# Reading the interface of a PatD minibinder

An exposed methionine lies among the helices of our target, the heterocyst frequency control protein PatD from an unclassified Coleofasciculus, with both nonpolar and charged side chains around it.

Target sequence: MLAPSQSQHYQKFQQALEQLYDRMASPDLEVATILEPFQAVKQLYYDRIASLSADNIAPDFTSRWQSVQTEIHKQIRLLETDMMLLQASRSSATFNSRASGIRDRLNTLIQYCQSLLQF

Starting minibinder, 93 residues: MFEIIEIFEKELSPEGREALKIFKSLSPKDQKEVLKRLINELPEYSPDYAYKLKEIEEYLEEVDDDDYEDDILIFIALFNLYQLIIFDERNSA

The predicted pose of the binder on its target:
Amino acid sequence: MLAPSQSQHYQKFQQALEQLYDRMASPDLEVATILEPFQAVKQLYYDRIASLSADNIAPDFTSRWQSVQTEIHKQIRLLETDMMLLQASRSSATFNSRASGIRDRLNTLIQYCQSLLQF
Amino acid sequence: MFEIIEIFEKELSPEGREALKIFKSLSPKDQKEVLKRLINELPEYSPDYAYKLKEIEEYLEEVDDDDYEDDILIFIALFNLYQLIIFDERNSA
């Protein structure tokens, strides 16, 4: 179980992920318009999520929490690479394919947040 | 466009920024050779890493010889992928 302050961090992180997802789903999507929402996701992750210590997690929950935290870290790092490659897209087909992959990754991240908040 | 690349450069670790300085000091020909070697030497761990490496390789094959900014982006993407694989090795041991 997460403490109330920890739950609030994951809720804000999930909200930032959802805002980025909504921007990625916009019909007028441009790389310049997603940079600020993406930076907000990263800032919340590194400032509030990555800094959480296992010592502050309930013992019964620690193993599952650590497993999900490791996956969130990997997905955030891959998302950073996704954004670099989205910028480098040379055709509409490549851009749309990479944008679709980013939306899938954001859904995965949101699902991880939801799983932790439900415990 | 340049502004987005600068953000990714600023977010590199101190080790990543040192590696980027060395990469930038190379001739364009040597830069392409380094990128090809990094792609070929990267081990595959999981479908996510293999898929991402394939995307980077396809990008490199499409880039013209004079695309300095594209080569910088490819280097940053590869460096970050290497660091993620190292992180994964440490956590899987």

That methionine is target M84, and binder F8, L73 and I76 begin packed against it. Every structure here is computed rather than measured, so each effect on binding is a prediction too. Each round makes one or more replacements in the parent sequence, the best design so far, and is compared with it.

## Helices 4 and 5 and the loop between them

Q: What happens when K52R and L84A are made together?

A: Computed binding goes down sharply, so the parent stays. In helix 4, binder K52 touches target T81 and forms a salt bridge with D82. In helix 5, binder L84 lies against target K74, R77 and L78. The variant cannot be placed reliably, and the effects of the bulkier cation and the shortened side chain cannot be separated.

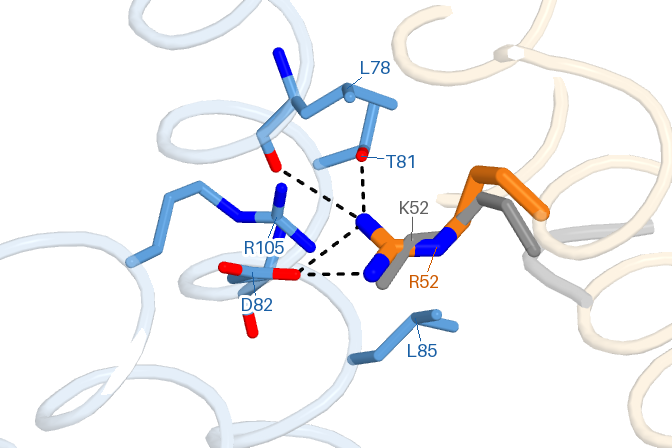
K52R beside target T81, D82 and R105, with the old side chain gray, the new one orange and target residues blue. These views use one predicted model apiece and draw its polar contacts as dashes; a bond that most other predictions lack is treated as absent in the text.

Q: What does D88E do in helix 5?

A: It is expected to hurt and is dropped. Binder D88 forms a salt bridge with target K74. Glutamate keeps the charge but reaches farther, so length may matter, although the variant's modelled position is too uncertain to tell.

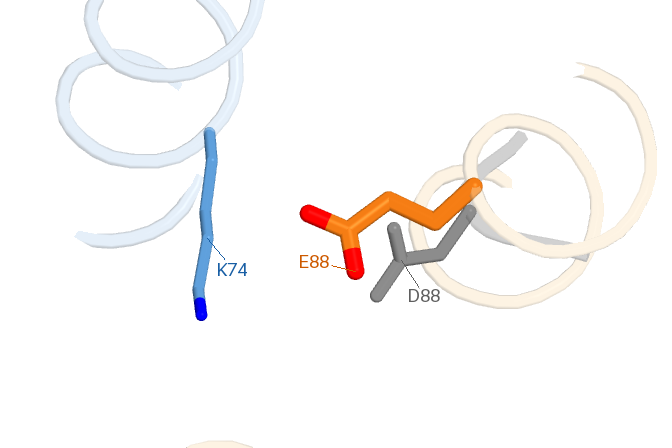
D88E beside target K74.

Q: And D88N?

A: Computed binding goes down, so aspartate stays. Asparagine is similar in size but neutral, and makes no lasting target contact. Together, these rounds suggest that target K74 suits a short, negatively charged partner.

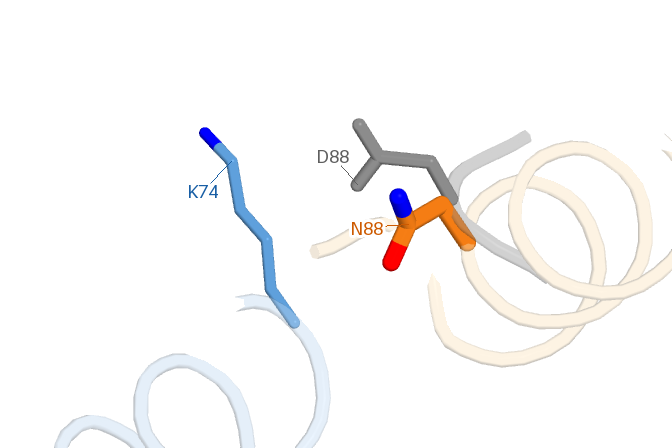
D88N near target K74.

Q: How does F87V fare, one position earlier?

A: It is expected to hurt and is set aside. The binder's ring rests against target H73, which a short, branched valine may not reach. No dependable model of the bound variant confirms this.

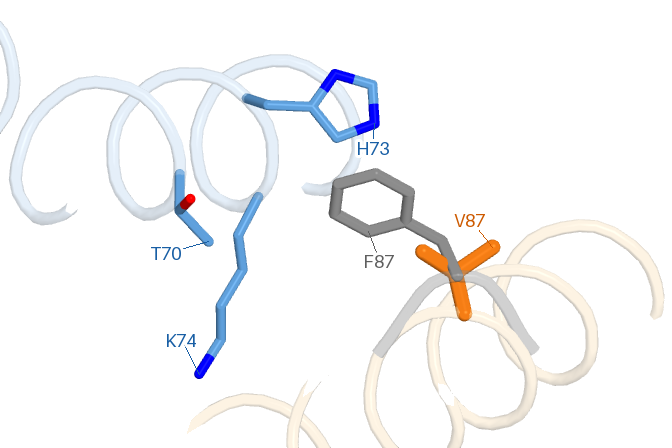
F87V with target T70, H73 and K74.

Q: What about V63R in the loop with D70E in helix 5?

A: Computed binding falls, and neither is kept. Binder E70 preserves the salt bridge to target R90, but R63 presses a positive charge against that same arginine, which valine only grazed. Binder D67 also loses its bridge to it. Repulsion is a plausible cause, though neither replacement is tested alone.

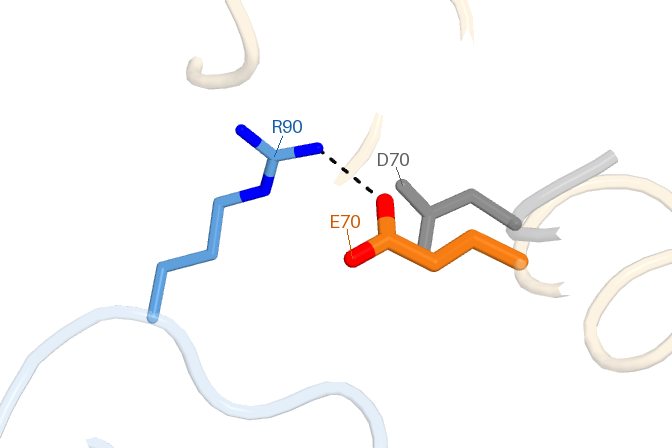
D70E beside target R90.

## The N-terminal end and the central patch

Q: What do I4F and I7L do in helix 1?

A: Computed binding goes up, and both enter the parent sequence. Binder I4 touches target V31 and Q87; phenylalanine also reaches I34, L35 and M83 and adds a backbone hydrogen bond to Q87. Binder L7 settles against target Q39, which isoleucine only brushed. The ring probably fills the nonpolar patch more fully, but the credit belongs to the pair.

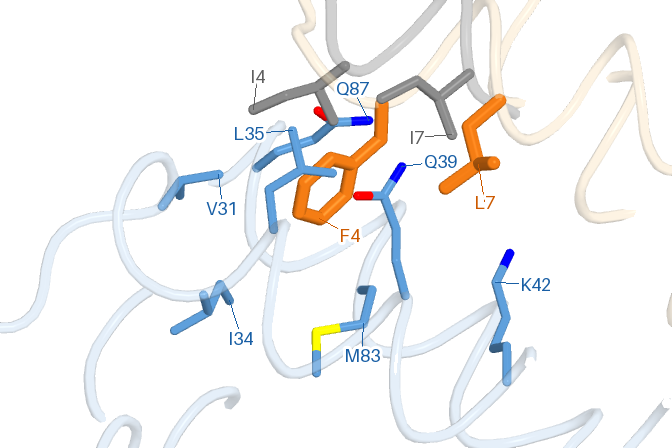
I4F and I7L with target V31, I34, L35, Q39, M83 and Q87.

Q: What follows from A77M in helix 5?

A: It is expected to help and is carried forward. Alanine scarcely reaches target T81 and M84, whereas methionine packs against both and against L85. Its long, flexible, nonpolar chain likely fills a gap.

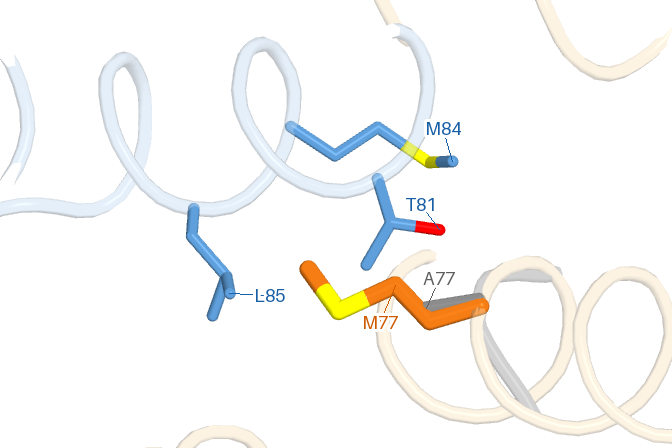
A77M with target T81, M84 and L85.

Q: How does F2Y fare in the N-terminal loop?

A: Computed binding is about the same, so the parent stays. Either ring only skims target Q87, and a new contact between binder E3 and target L35 brings no evident benefit.

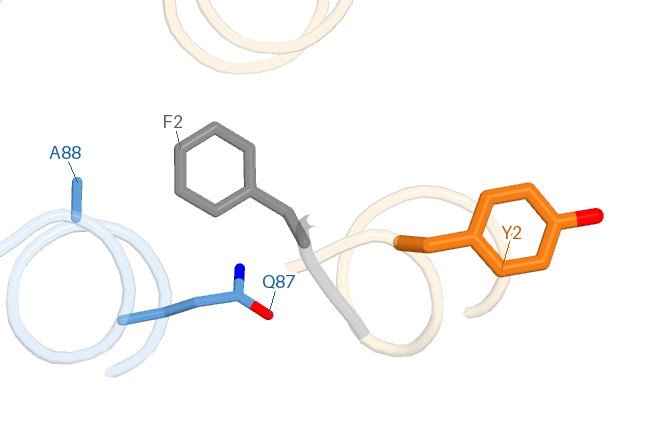
F2Y near target Q87 and A88.

## The R90 edge and helix 1

Q: What does D70M do?

A: Computed binding goes down steeply, and the replacement is not kept. The binder trades a salt bridge with target R90 for packing against A88. In this parent, the nonpolar contact apparently does not repay the loss.

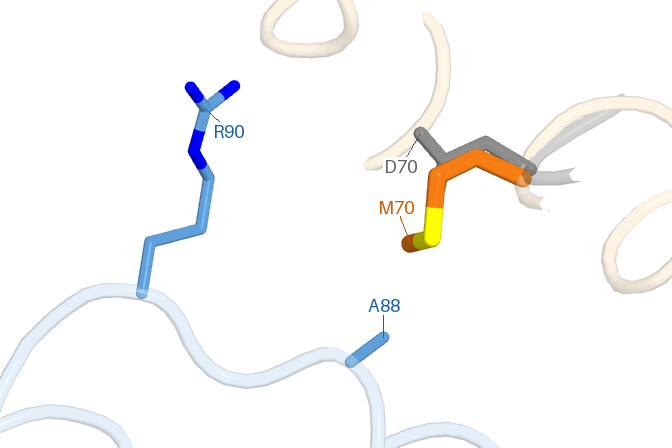
D70M with target A88 and R90.

Q: What about I56L and E62L in helix 4?

A: The pair is expected to hurt considerably and is discarded. Binder position 56 shifts its faint contact from target T81 to L85, and position 62 loses its slight touch on target R90. Farther away, binder Y49 meets target K74 while binder D88 loses its salt bridge there. That indirect loss may matter more than the local changes.

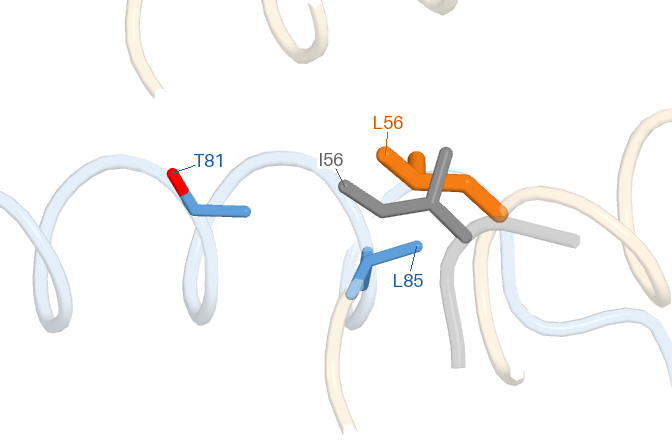
I56L near target T81 and L85.

Q: What happens with E3I and I5A in helix 1, plus D48K and V63A in loops?

A: Computed binding rises, and all four join the parent. Binder I3 packs against target L35, where glutamate had only marginal contacts. Binder A5 and A63 remain peripheral, and K48 brings a like charge near target K74, where aspartate had no steady partner. Elsewhere, binder F4 reaches target F38, binder F8 meets target K42, and binder Q83 hydrogen-bonds to target R77. Better packing may outweigh the repulsion, but no single replacement can claim the gain.

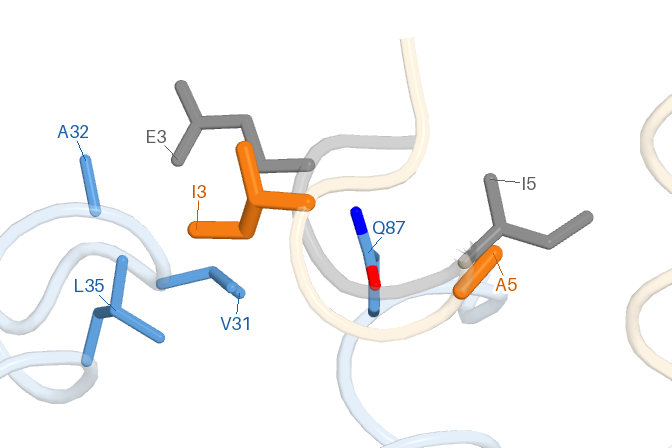
E3I and I5A with target V31, A32, L35 and Q87.

Q: How does L7R fare?

A: Computed binding holds level, and leucine stays. Arginine also lies against target Q39, perhaps through the nonpolar stretch of its side chain. Binder F8 and E55 lose packing contacts at no apparent cost.

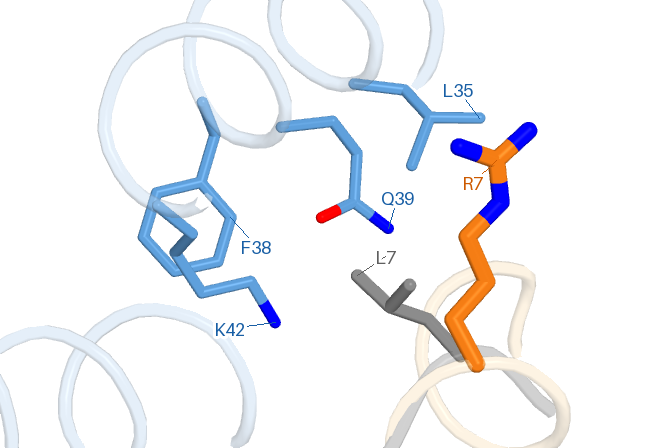
L7R with target L35, F38, Q39 and K42.

Q: What does D70M do in the current parent?

A: It is expected to help and is adopted. The local trade is the same as before, target R90 for A88. This time, binder E55 and E58 engage target R98, by packing and a salt bridge respectively, and binder Y59 hydrogen-bonds to the backbone of target L85, although binder M1 loses its bond to target Q87. The two parents differ only by E3I, I5A, D48K and V63A, so that background seems to decide whether methionine pays.

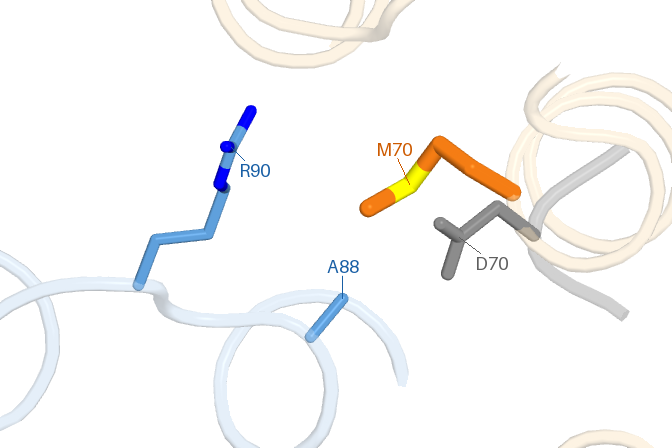
D70M beside target A88 and R90.

Q: What about D64E in the loop before helix 5?

A: Computed binding hardly moves, and the parent is retained. Neither acid holds a target contact, and a new salt bridge between binder E55 and target R98 makes no clear difference.

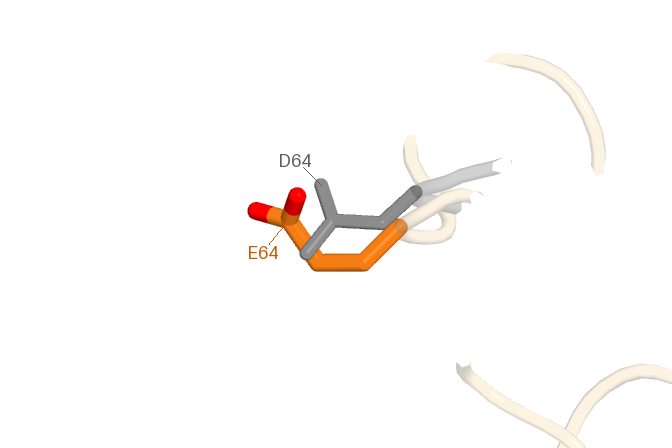
D64E, with no target residue close enough to draw.

Q: What follows from Y59V in helix 4 with D71F in helix 5?

A: Computed binding goes up, and both are kept. Binder Y59 packs against target L85, A88, S89 and T94 and hydrogen-bonds to L85, S89 and R98; valine retains only the A88 contact. Binder position 71 has no stable target partner before or after. Binder L7 gains packing on target F38 and Q39, but other contacts vanish, and the contacts do not readily explain the result.

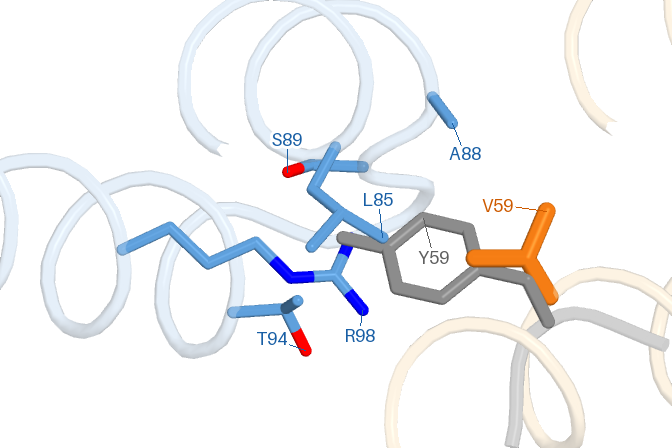
Y59V with target L85, A88, S89, T94 and R98.

## Helix 5 and the N-terminal loop

Q: What do F2M and M77L do together?

A: They are expected to hurt, and neither is retained. Binder position 2 still touches target Q87, and leucine meets target T81, M84 and L85 just as methionine does. Binder I3 loses a backbone hydrogen bond to Q87 while binder M1 gains one. Branched leucine may fit less well, but the cause is unresolved.

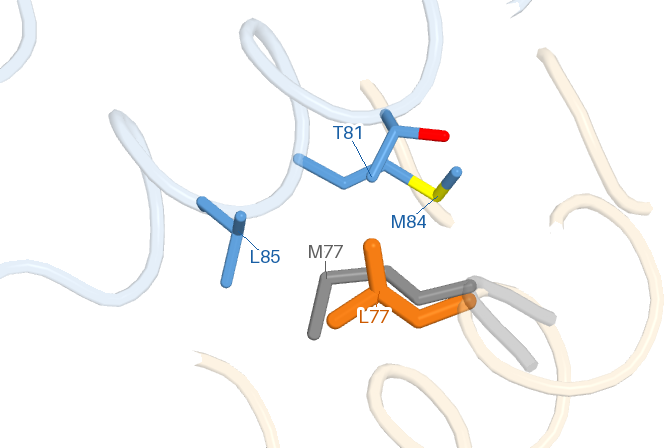
M77L with target T81, M84 and L85.

Q: How does L84R fare?

A: Computed binding drops a long way, so leucine stays. Arginine gives up packing on target K74 and L78 and puts its charge beside R77, while binder F87 loses its hold on target T70, H73 and K74. Leucine probably suits this spot because it covers the nonpolar stems of the basic residues without repelling their tips.

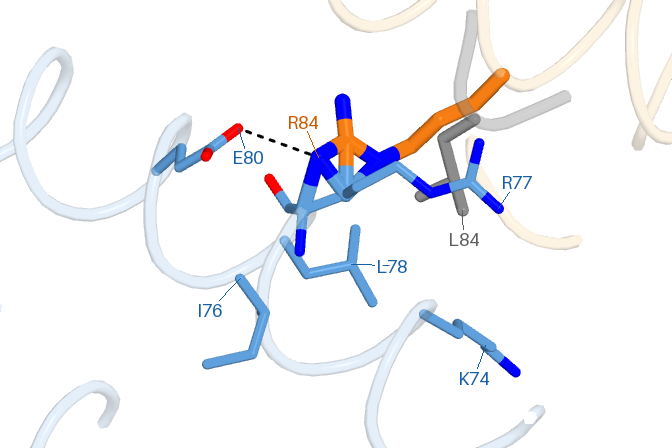
L84R with target K74, R77, L78 and E80.

Q: What does F2Y do in this parent?

A: Computed binding is essentially unchanged, and phenylalanine remains. Both rings now rest against target Q87, and the added hydroxyl finds no new partner.

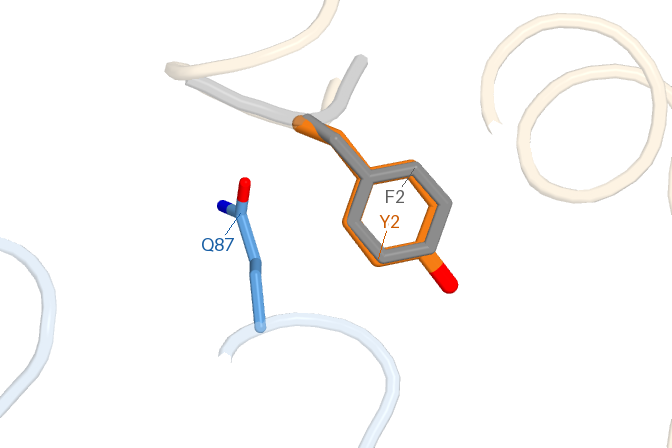
F2Y beside target Q87.

Q: What about E62R with F87D?

A: Computed binding goes down, and the pair is left out. Binder position 62 keeps its backbone hydrogen bond with target R90. Binder D87 touches and hydrogen-bonds to target H73 but lacks the ring's contacts with T70 and K74, and binder Q83 loses its bond to target R77. Taken with F87V, this suggests that a broad side chain matters here, although E62R may contribute.

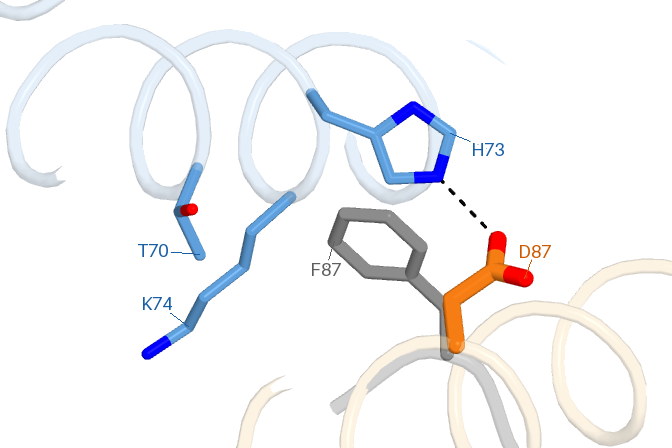
F87D with target T70, H73 and K74.

## The whole interface

The best design overall is: MFIFAELFEKELSPEGREALKIFKSLSPKDQKEVLKRLINELPEYSPKYAYKLKEIEEVLEEADDDDYEMFILIFIMLFNLYQLIIFDERNSA

It carries E3I, I4F, I5A, I7L, D48K, Y59V, V63A, D70M, D71F and A77M. Its computed binding is far above that of the start, and its interface is modelled with confidence.

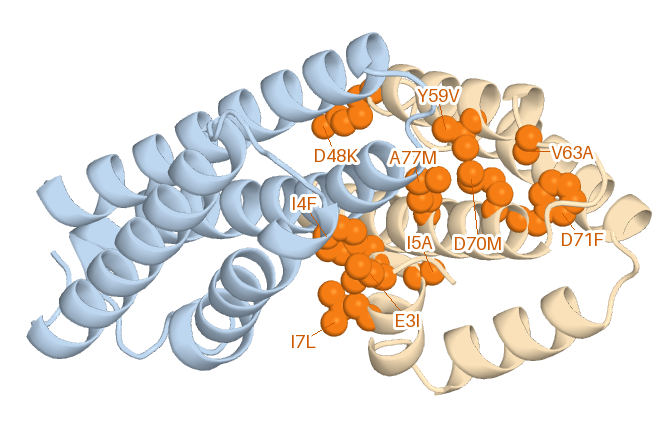
The final complex, with the target pale blue, the binder pale orange and side chains that differ from the start as orange spheres.

The predictions favor broad nonpolar coverage of PatD. In helix 1, binder I3, F4, L7 and F8 cover the surface around target V31, L35, F38 and M83. At the centre, binder L73, I76 and a long, flexible M77 gather around target M84. Farther along helix 5, the models prefer leucine at 84, an aromatic ring at 87 and a short acid at 88, all meeting target K74. Binder E11 and K52 keep salt bridges to target K42 and D82, though neither is tested alone.

The predictions argue against a positive charge at binder position 84, a small side chain at 87, a longer or neutral residue at 88, and possibly an arginine facing target R90. Tyrosine at binder position 2, arginine at 7 and glutamate at 64 make little computed difference. Methionine at 70 is favored only in the later background, so a replacement at this edge is best judged in the sequence that will carry it.